Changing a nanobody against a DUF2283 protein from Adhaeribacter

The starting design is a 115-residue nanobody that sits against strands and loops of its target, a DUF2283 domain-containing protein from Adhaeribacter. All structures and binding effects described here are computed, not measured.

Target sequence: MWVKYNPGWLVALLQEQLPDKVDTIEAAKQCTRGVWEKKNYIYFVSIKNPDLPGSEWQFKENLILEDADRGMVVLDILKDGRIGGIQFVSSEE

Starting nanobody: QVQLQESGGGLVQAGGSLRLSCAVSGITSPPRRMYWYRQAPGKQRELVAIITRVESTGYADSAKGRFTISRDNTKNTVYLQMDNLKPEDTAVYYCNARGLLSSYWGQGTQVTVSS

Folding the sequences together gives this model.
């Protein structure tokens, strides 16, 4: 179920720690609706048939960040520059 | 039938080193992310290190500068090199493999650091 999400904390974190990642900062601003998978992962892009031809989910790389409140987080960056999802590493499943 | 098997734990004196291994079987491609966690008696399980499929790494503060995570994709194996071990590193160490929606845990390996 797609729910409203506020990416403000992530935008601020990226601006502080990785200001040169302009495209990623802009992508973070677009993370306003997502689907929670358990308590530790939210995705913002359909995960149907990941990495297969025709899928919106085409994985490119990870960015690993440390947030004072949320601990270590991992961004799944897609080939089209979108943020596919956020892993909250310290959260229990 | 994804399975994770940790090995390499044991008893070591403070200042010593250990290398943990986590062999992953039952998969057709390397896991997207691999983690090492540890749990000391009476404490919550805590992150030690992460390595991604593209070999980006992250470390908890307690591990930085002393521990190194690495992977060998030809063996589907992830390693944790632990140097300058301290008694406070005593814990059961678990590997965790995560796909996009899946999460698999090993059974753990005991690391005991004596003073």
């Amino acid at each position: 179920m797609w729910v409203k999400y506020n990416p403000g904390w992530l935008v601020a974190l990226l601006q502080e720690q990785l200001p040169d990642k302009v495209d990623t900062i802009e992508a973070a601003k677009q993370c306003t609706r997502g689907v929670w998978e358990k308590k530790n992962y939210i995705y913002f892009v359909s995960i149907k048939n990941p990495d297969l031809p025709g899928s919106e989910w085409q994985f490119k790389e990870n960015l690993i960040l440390e947030d004072a409140d949320r601990g270590m987080v991992v961004l799944d960056i897609l080939k089209d520059g979108r943020i596919g999802g956020i892993q909250f590493v310290s959260s229990e499943e | 039938q994804v399975q994770l098997q940790e090995s390499g734990g044991g008893l070591v004196q403070a200042g010593g080193s250990l290398r943990l291994s986590c062999a992953v079987s039952g998969i057709t491609s390397p896991p997207r992310r691999m983690y090492w966690y540890r749990q000391a008696p009476g404490k919550q399980r805590e992150l030690v290190a992460i390595i991604t499929r593209v070999e980006s790494t992250g470390y908890a503060d307690s591990a930085k500068g002393r521990f190194t995570i690495s992977r060998d994709n030809t063996k589907n194996t992830v390693y944790l090199q632990m140097d300058n071990l301290k008694p406070e590193d005593t814990a059961v160490y678990y590997c965790n493999a995560r796909g996009l929606l899946s999460s698999y845990w090993g059974q753990g390996t005991q690391v005991t650091v004596s003073s």

Numbering runs sequentially along each chain, without an antibody scheme. In CDR1, the first binding loop, Arg32 forms salt bridges with target Asp51 and Asp76, and Arg33 also pairs with Asp76. Tyr35 and framework residues Tyr37 and Leu47 gather around target Val89, while CDR2 rests on target Asn62 and Met72. In CDR3, Leu100 nestles among target Tyr41, Ile47, Pro50 and Trp57, and Arg98 and Ser103 reach target Glu93. Each variant changes the working design, the best one so far, and is compared with it.

With the starting design as the baseline, Ile50Tyr in CDR2 is predicted to lower affinity. Isoleucine lies against target Met72, whereas the tyrosine variant has no reliable placement. A large ring with a polar tip may fit this nonpolar spot poorly.

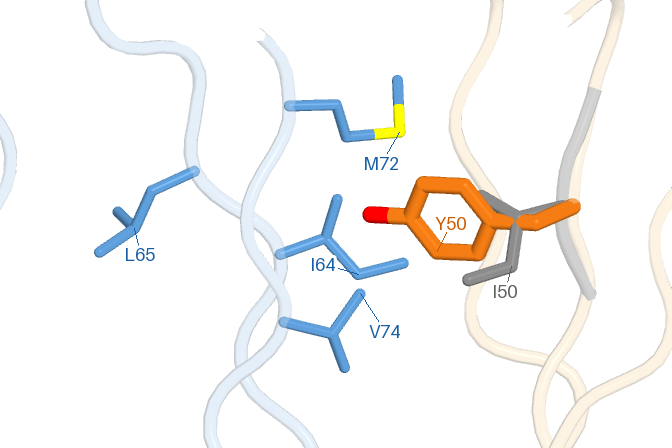
Ile50Tyr laid onto the earlier pose near target Ile64, Leu65, Met72 and Val74, with the old side chain gray, the new one orange and target residues blue. These views use one predicted model apiece and draw its polar contacts as dashes; the text goes by what most predictions agree on, which may be fewer bonds.

According to the prediction, Ile50Pro + Arg53Leu in CDR2 makes the binder no better or worse at holding the target. Proline keeps the contact with target Met72 and adds Ile64, while leucine gives up the arginine's glancing touch on target Asp51 and Phe59. A compact nonpolar residue seems acceptable at position 50, though the pair is not kept.

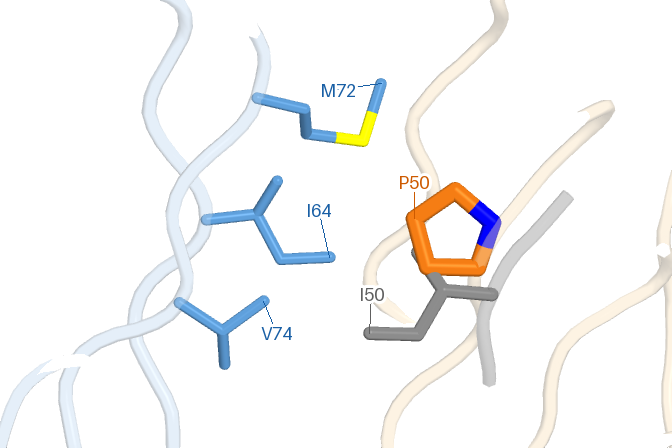
Ile50Pro beside target Ile64, Met72 and Val74.

For binding, Thr52Gln + Leu101His is predicted to be very harmful. Thr52 in CDR2 rests on target Asn62, and Leu101 in CDR3 on target Glu37 and Ile47. Both replacements could disturb that packing, but without a dependable model of the variant, neither can be singled out.

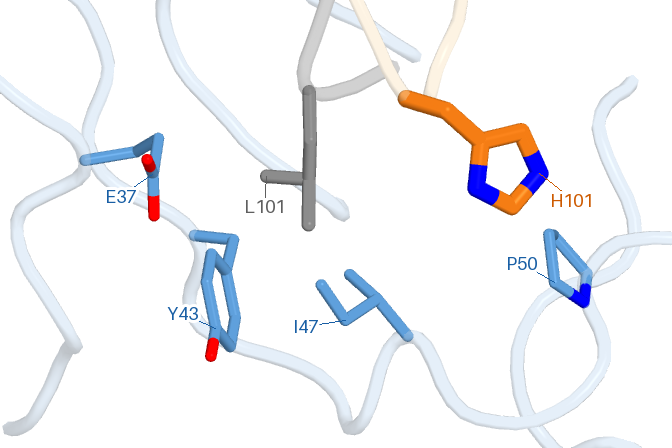
Leu101His laid onto the earlier pose near target Glu37, Tyr43, Ile47 and Pro50.

Looking at Val54Trp + Arg98Leu, the computed verdict is strongly unfavorable. Val54 in CDR2 has no lasting target contact, while Arg98 lies against target Gln87 and pairs with Glu93. Leucine cannot form that salt bridge and tryptophan adds considerable bulk, but the variant's position is too uncertain to show which matters.

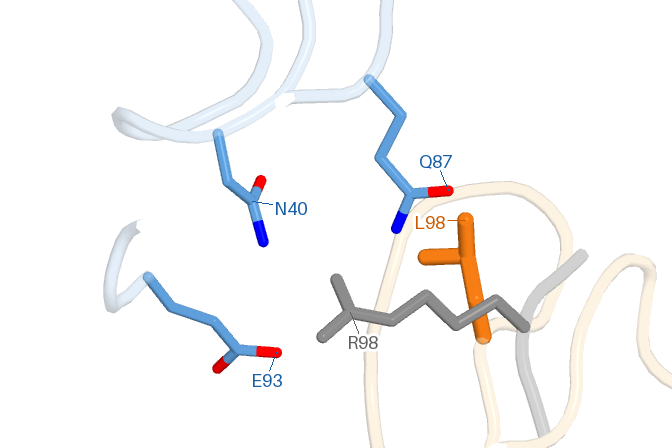
Arg98Leu with target Asn40, Gln87 and Glu93.

Against the working design, Ser56Asp in CDR2 is expected to keep affinity about at baseline. Aspartate only grazes target Asn62 and Ile64, as serine does, so the new charge finds no partner. Elsewhere, binder Ser103 loses its hydrogen bond to target Glu93. Serine stays.

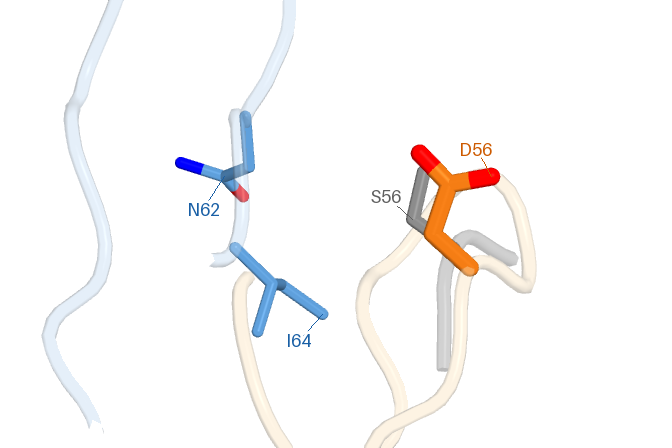
Ser56Asp beside target Asn62 and Ile64.

The prediction has Gly58Thr in CDR2 making the binder much worse at holding the target. Glycine just brushes target Ile64 and Met72, and the threonine variant cannot be placed with confidence. There may be little room here for a branched side chain.

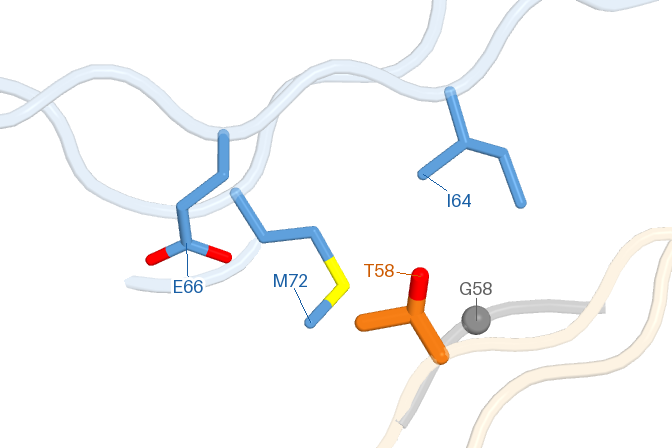
Gly58Thr with target Ile64, Glu66 and Met72.

For binding, Thr52Ile is predicted to be inconsequential. Isoleucine retains threonine's contact with target Asn62 and extends to Ile64 and Val74. Those nonpolar neighbors suit it chemically, yet the extra contact brings no clear gain, and threonine stays.

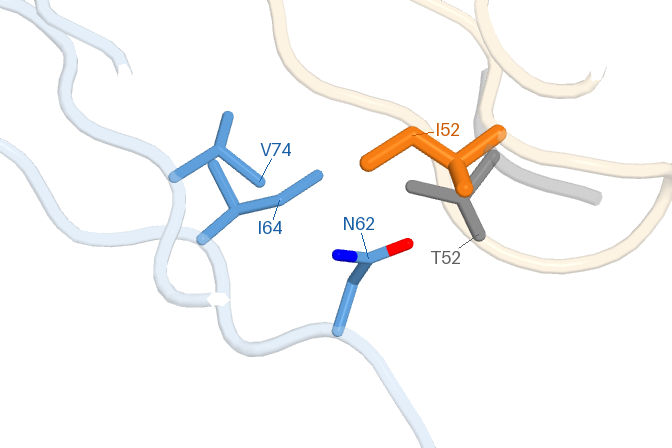
Thr52Ile beside target Asn62, Ile64 and Val74.

On Leu101Phe + Ser103Pro in CDR3, the modelled verdict is neutral. Phenylalanine keeps target Glu37 and Ile47 and adds Tyr43, while proline leans on target Glu93 where serine made a hydrogen bond. Other contacts come and go, including a loss between binder Leu100 and target Tyr41. Gains and losses may cancel, and the pair is set aside.

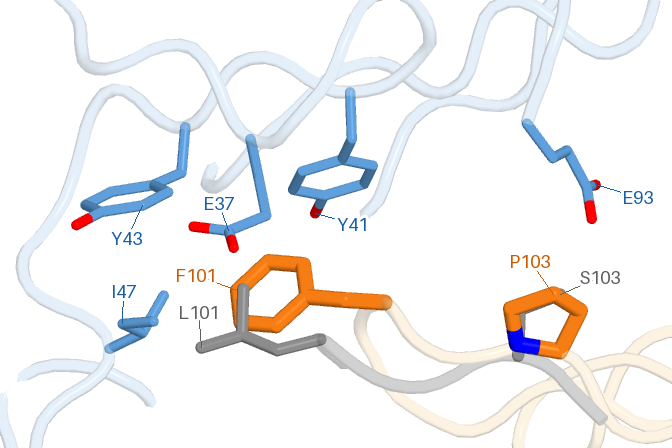
Leu101Phe + Ser103Pro with target Glu37, Tyr41, Tyr43, Ile47 and Glu93.

Relative to the working design, Gly58Asn lowers predicted affinity. Glycine's light touch on target Ile64 and Met72 again gives way to an uncertain complex. Since both threonine and asparagine do poorly, this position may depend on glycine's small size or backbone flexibility.

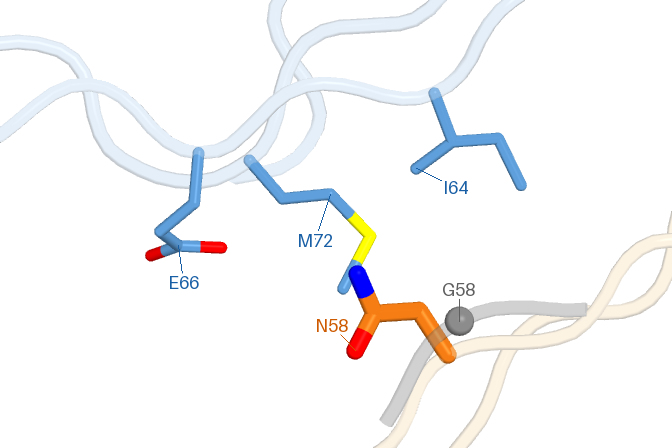
Gly58Asn with target Ile64, Glu66 and Met72.

According to the prediction, Tyr35Leu + Arg98Gly makes the binder better at holding the target. Leucine keeps tyrosine's nonpolar contact with target Val89, while glycine abandons target Gln87 and Glu93. Binder Ser103 also lets go of Glu93, but Arg33 gains a hydrogen bond to target Asn62. Binder Lys64 pairs with target Glu66, although binder Asp61 brings a like charge near it. Smaller residues may let the surfaces settle together, and the Arg98 salt bridge appears dispensable in this setting. Both changes enter the working design.

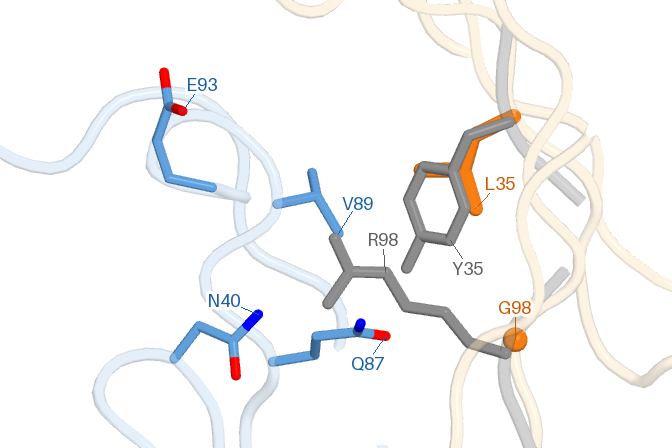
Tyr35Leu + Arg98Gly with target Asn40, Gln87, Val89 and Glu93.

For binding, Gly58Lys + Leu101Ser is computed to be very harmful. Lysine reaches across target Ile64, Glu66 and Met72, while serine keeps target Glu37 but loses leucine's contact with Ile47. The new links from binder Arg33 to target Asn62 and binder Lys64 to target Glu66 disappear. This fits a preference for glycine at 58, though the lost nonpolar packing could also contribute.

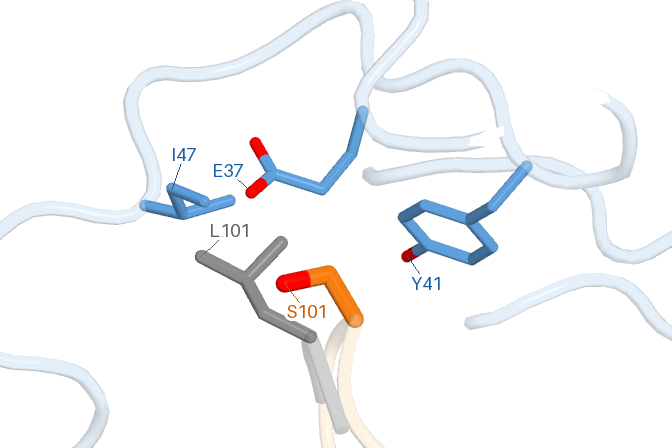
Leu101Ser beside target Glu37, Tyr41 and Ile47.

Looking at Ser56Trp + Ser103Arg, the predicted verdict is strongly favorable. Tryptophan lies against target Ile64, which serine only skims, and arginine forms a salt bridge with target Glu37 from a previously idle position. The binder shifts, gaining a backbone hydrogen bond from Gly99 to target Gln87 and contact between Arg53 and target Phe59. It leaves target Glu66, and binder Thr52 comes off Ile64. A broad ring on a nonpolar patch and a well-matched charge could each help, and both are carried forward.

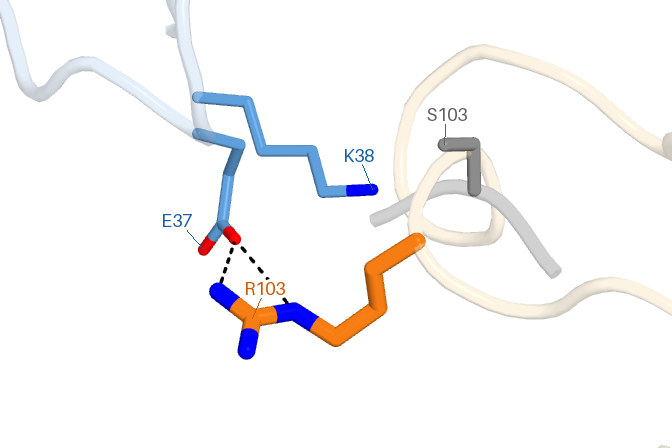
Ser103Arg near target Glu37 and Lys38, with the old binder laid onto the new pose.

With this working design as the baseline, Arg32Asn + Arg53Leu leaves predicted affinity about level. Asparagine keeps target Phe59 but loses Trp57 and the salt bridge to Asp51. Leucine drops away from Phe59, and binder Leu47 from target Met72. The contacts do not explain why these losses cost so little, and the pair is not adopted.

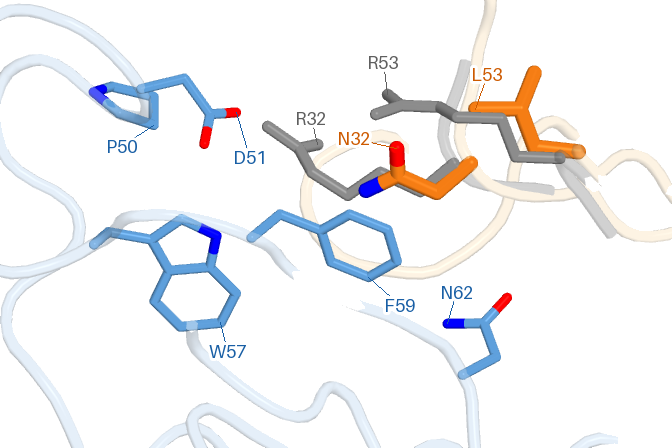
Arg32Asn + Arg53Leu with target Pro50, Asp51, Trp57, Phe59 and Asn62.

As modelled, Ile50Leu + Gly99Phe makes the binder far worse at holding the target. Leucine spreads from target Met72 to Ile64, Val74 and Val89, but phenylalanine loses glycine's backbone bond to target Gln87 and finds no stable partner. The binder moves, picking up other contacts while breaking the links from Arg33 to target Asn62 and Arg103 to target Glu37. The added packing apparently cannot make up for these polar losses.

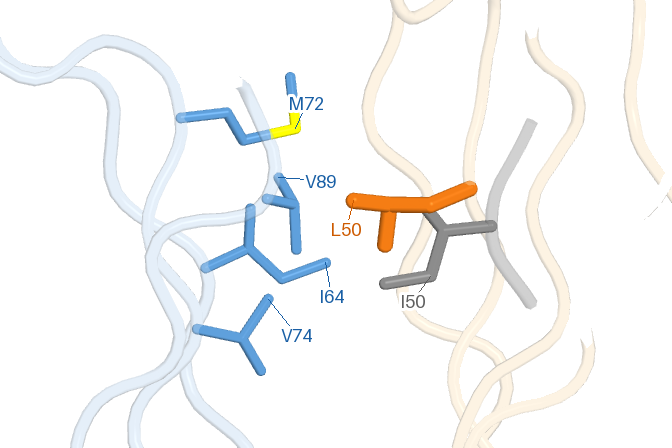
Ile50Leu beside target Ile64, Met72, Val74 and Val89.

For binding, Gly98Pro + Ser102Gly in CDR3 is expected to be very harmful. The original residues only brush the target, Gly98 at Gln87 and Ser102 at Asn40 and Tyr41, yet the variant has no convincing placement. Proline restricts the backbone and glycine loosens it, so either might alter the loop's shape.

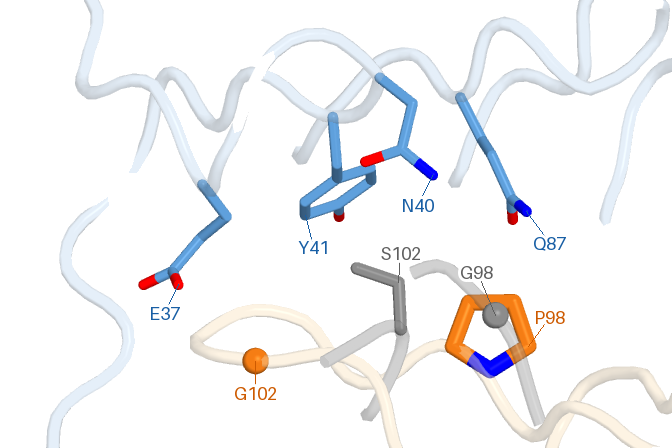
Gly98Pro + Ser102Gly laid onto the earlier pose near target Glu37, Asn40, Tyr41 and Gln87.

On Ser102Ile, the computed verdict is strongly unfavorable. Serine sits at the edge of target Asn40 and Tyr41, and with isoleucine the model finds no trustworthy arrangement. Serine's small size and polarity may suit this turn of the loop, despite its scant contact.

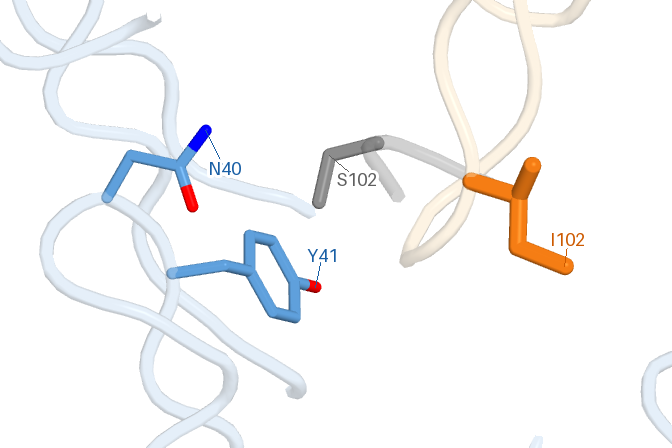
Ser102Ile with target Asn40 and Tyr41.

Against the working design, Leu35Glu + Leu100Phe is predicted to lower affinity sharply. Glutamate trades packing on target Val89 for a hydrogen bond to Gln87 and brings its negative charge near target Glu92. Phenylalanine touches the same target residues as Leu100. Binder Ser102 gains a hydrogen bond to target Asn40, but Tyr37 loses its bond to the target Val89 backbone and Ile50 leaves target Met72. Charge repulsion is a plausible cause, although the larger ring may also matter.

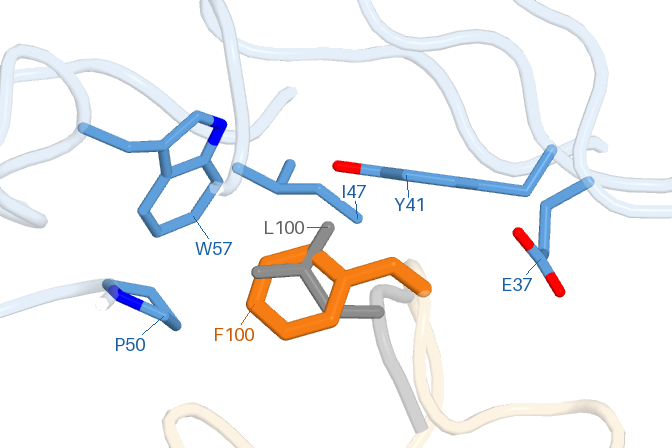
Leu100Phe among target Glu37, Tyr41, Ile47, Pro50 and Trp57.

According to the prediction, Arg53Gln makes the binder better at holding the target. Arginine rests on target Phe59, whereas glutamine only skims Phe59 and Asn62. Binder Arg32 gains a backbone hydrogen bond with target Asn62 and Thr52 settles against it, while Leu47 leaves target Met72. The benefit may come from this local adjustment. Leucine here appears only in neutral pairs, so removing the charge may not be the whole explanation. Glutamine is kept.

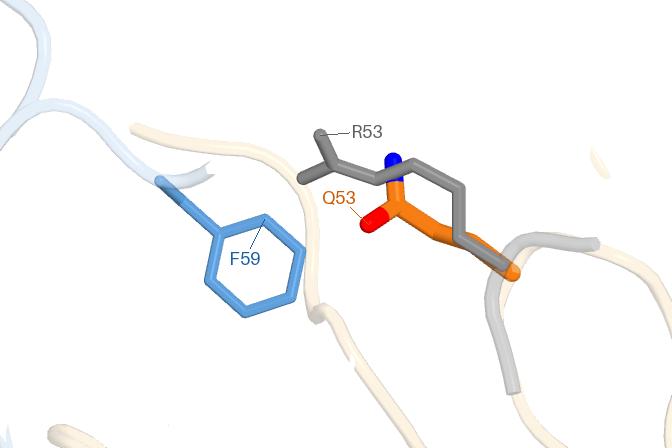
Arg53Gln beside target Phe59.

The best design overall carries Tyr35Leu + Arg53Gln + Ser56Trp + Arg98Gly + Ser103Arg. It is predicted to bind far better than the starting design, with a confidently modelled interface.

Final nanobody: QVQLQESGGGLVQAGGSLRLSCAVSGITSPPRRMLWYRQAPGKQRELVAIITQVEWTGYADSAKGRFTISRDNTKNTVYLQMDNLKPEDTAVYYCNAGGLLSRYWGQGTQVTVSS

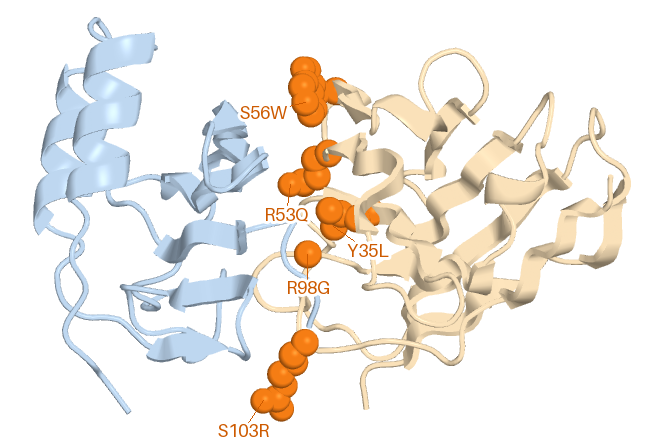
The whole final complex, with the target pale blue, the binder pale orange and side chains that differ from the start as orange spheres.

For this target, the predictions favor nonpolar packing flanked by well-placed positive charges. Binder Leu100 sits among target Tyr41, Ile47, Pro50 and Trp57. Leu35, Tyr37 and Leu47 cover target Val89, with Tyr37 also bonding to its backbone, while Ile50 meets target Met72 and Trp56 meets target Ile64. Arginines at binder positions 32, 33 and 103 pair with target Asp51, Asp76 and Glu37 respectively, though the first seems replaceable. Binder Arg33 also hydrogen-bonds to target Asn62 and Gln87.

The predictions also favor glutamine at binder position 53 and small residues where the fit appears delicate: glycine at 58 and serine at 102, with less direct support for glycine at 98 and 99. They argue against tyrosine at 50, larger residues at 58 and isoleucine at 102. From paired changes only, they also caution against an acid at 35 and polar residues at 101. Extra contacts alone are a poor guide, and a change is best judged by what it does to the whole interface.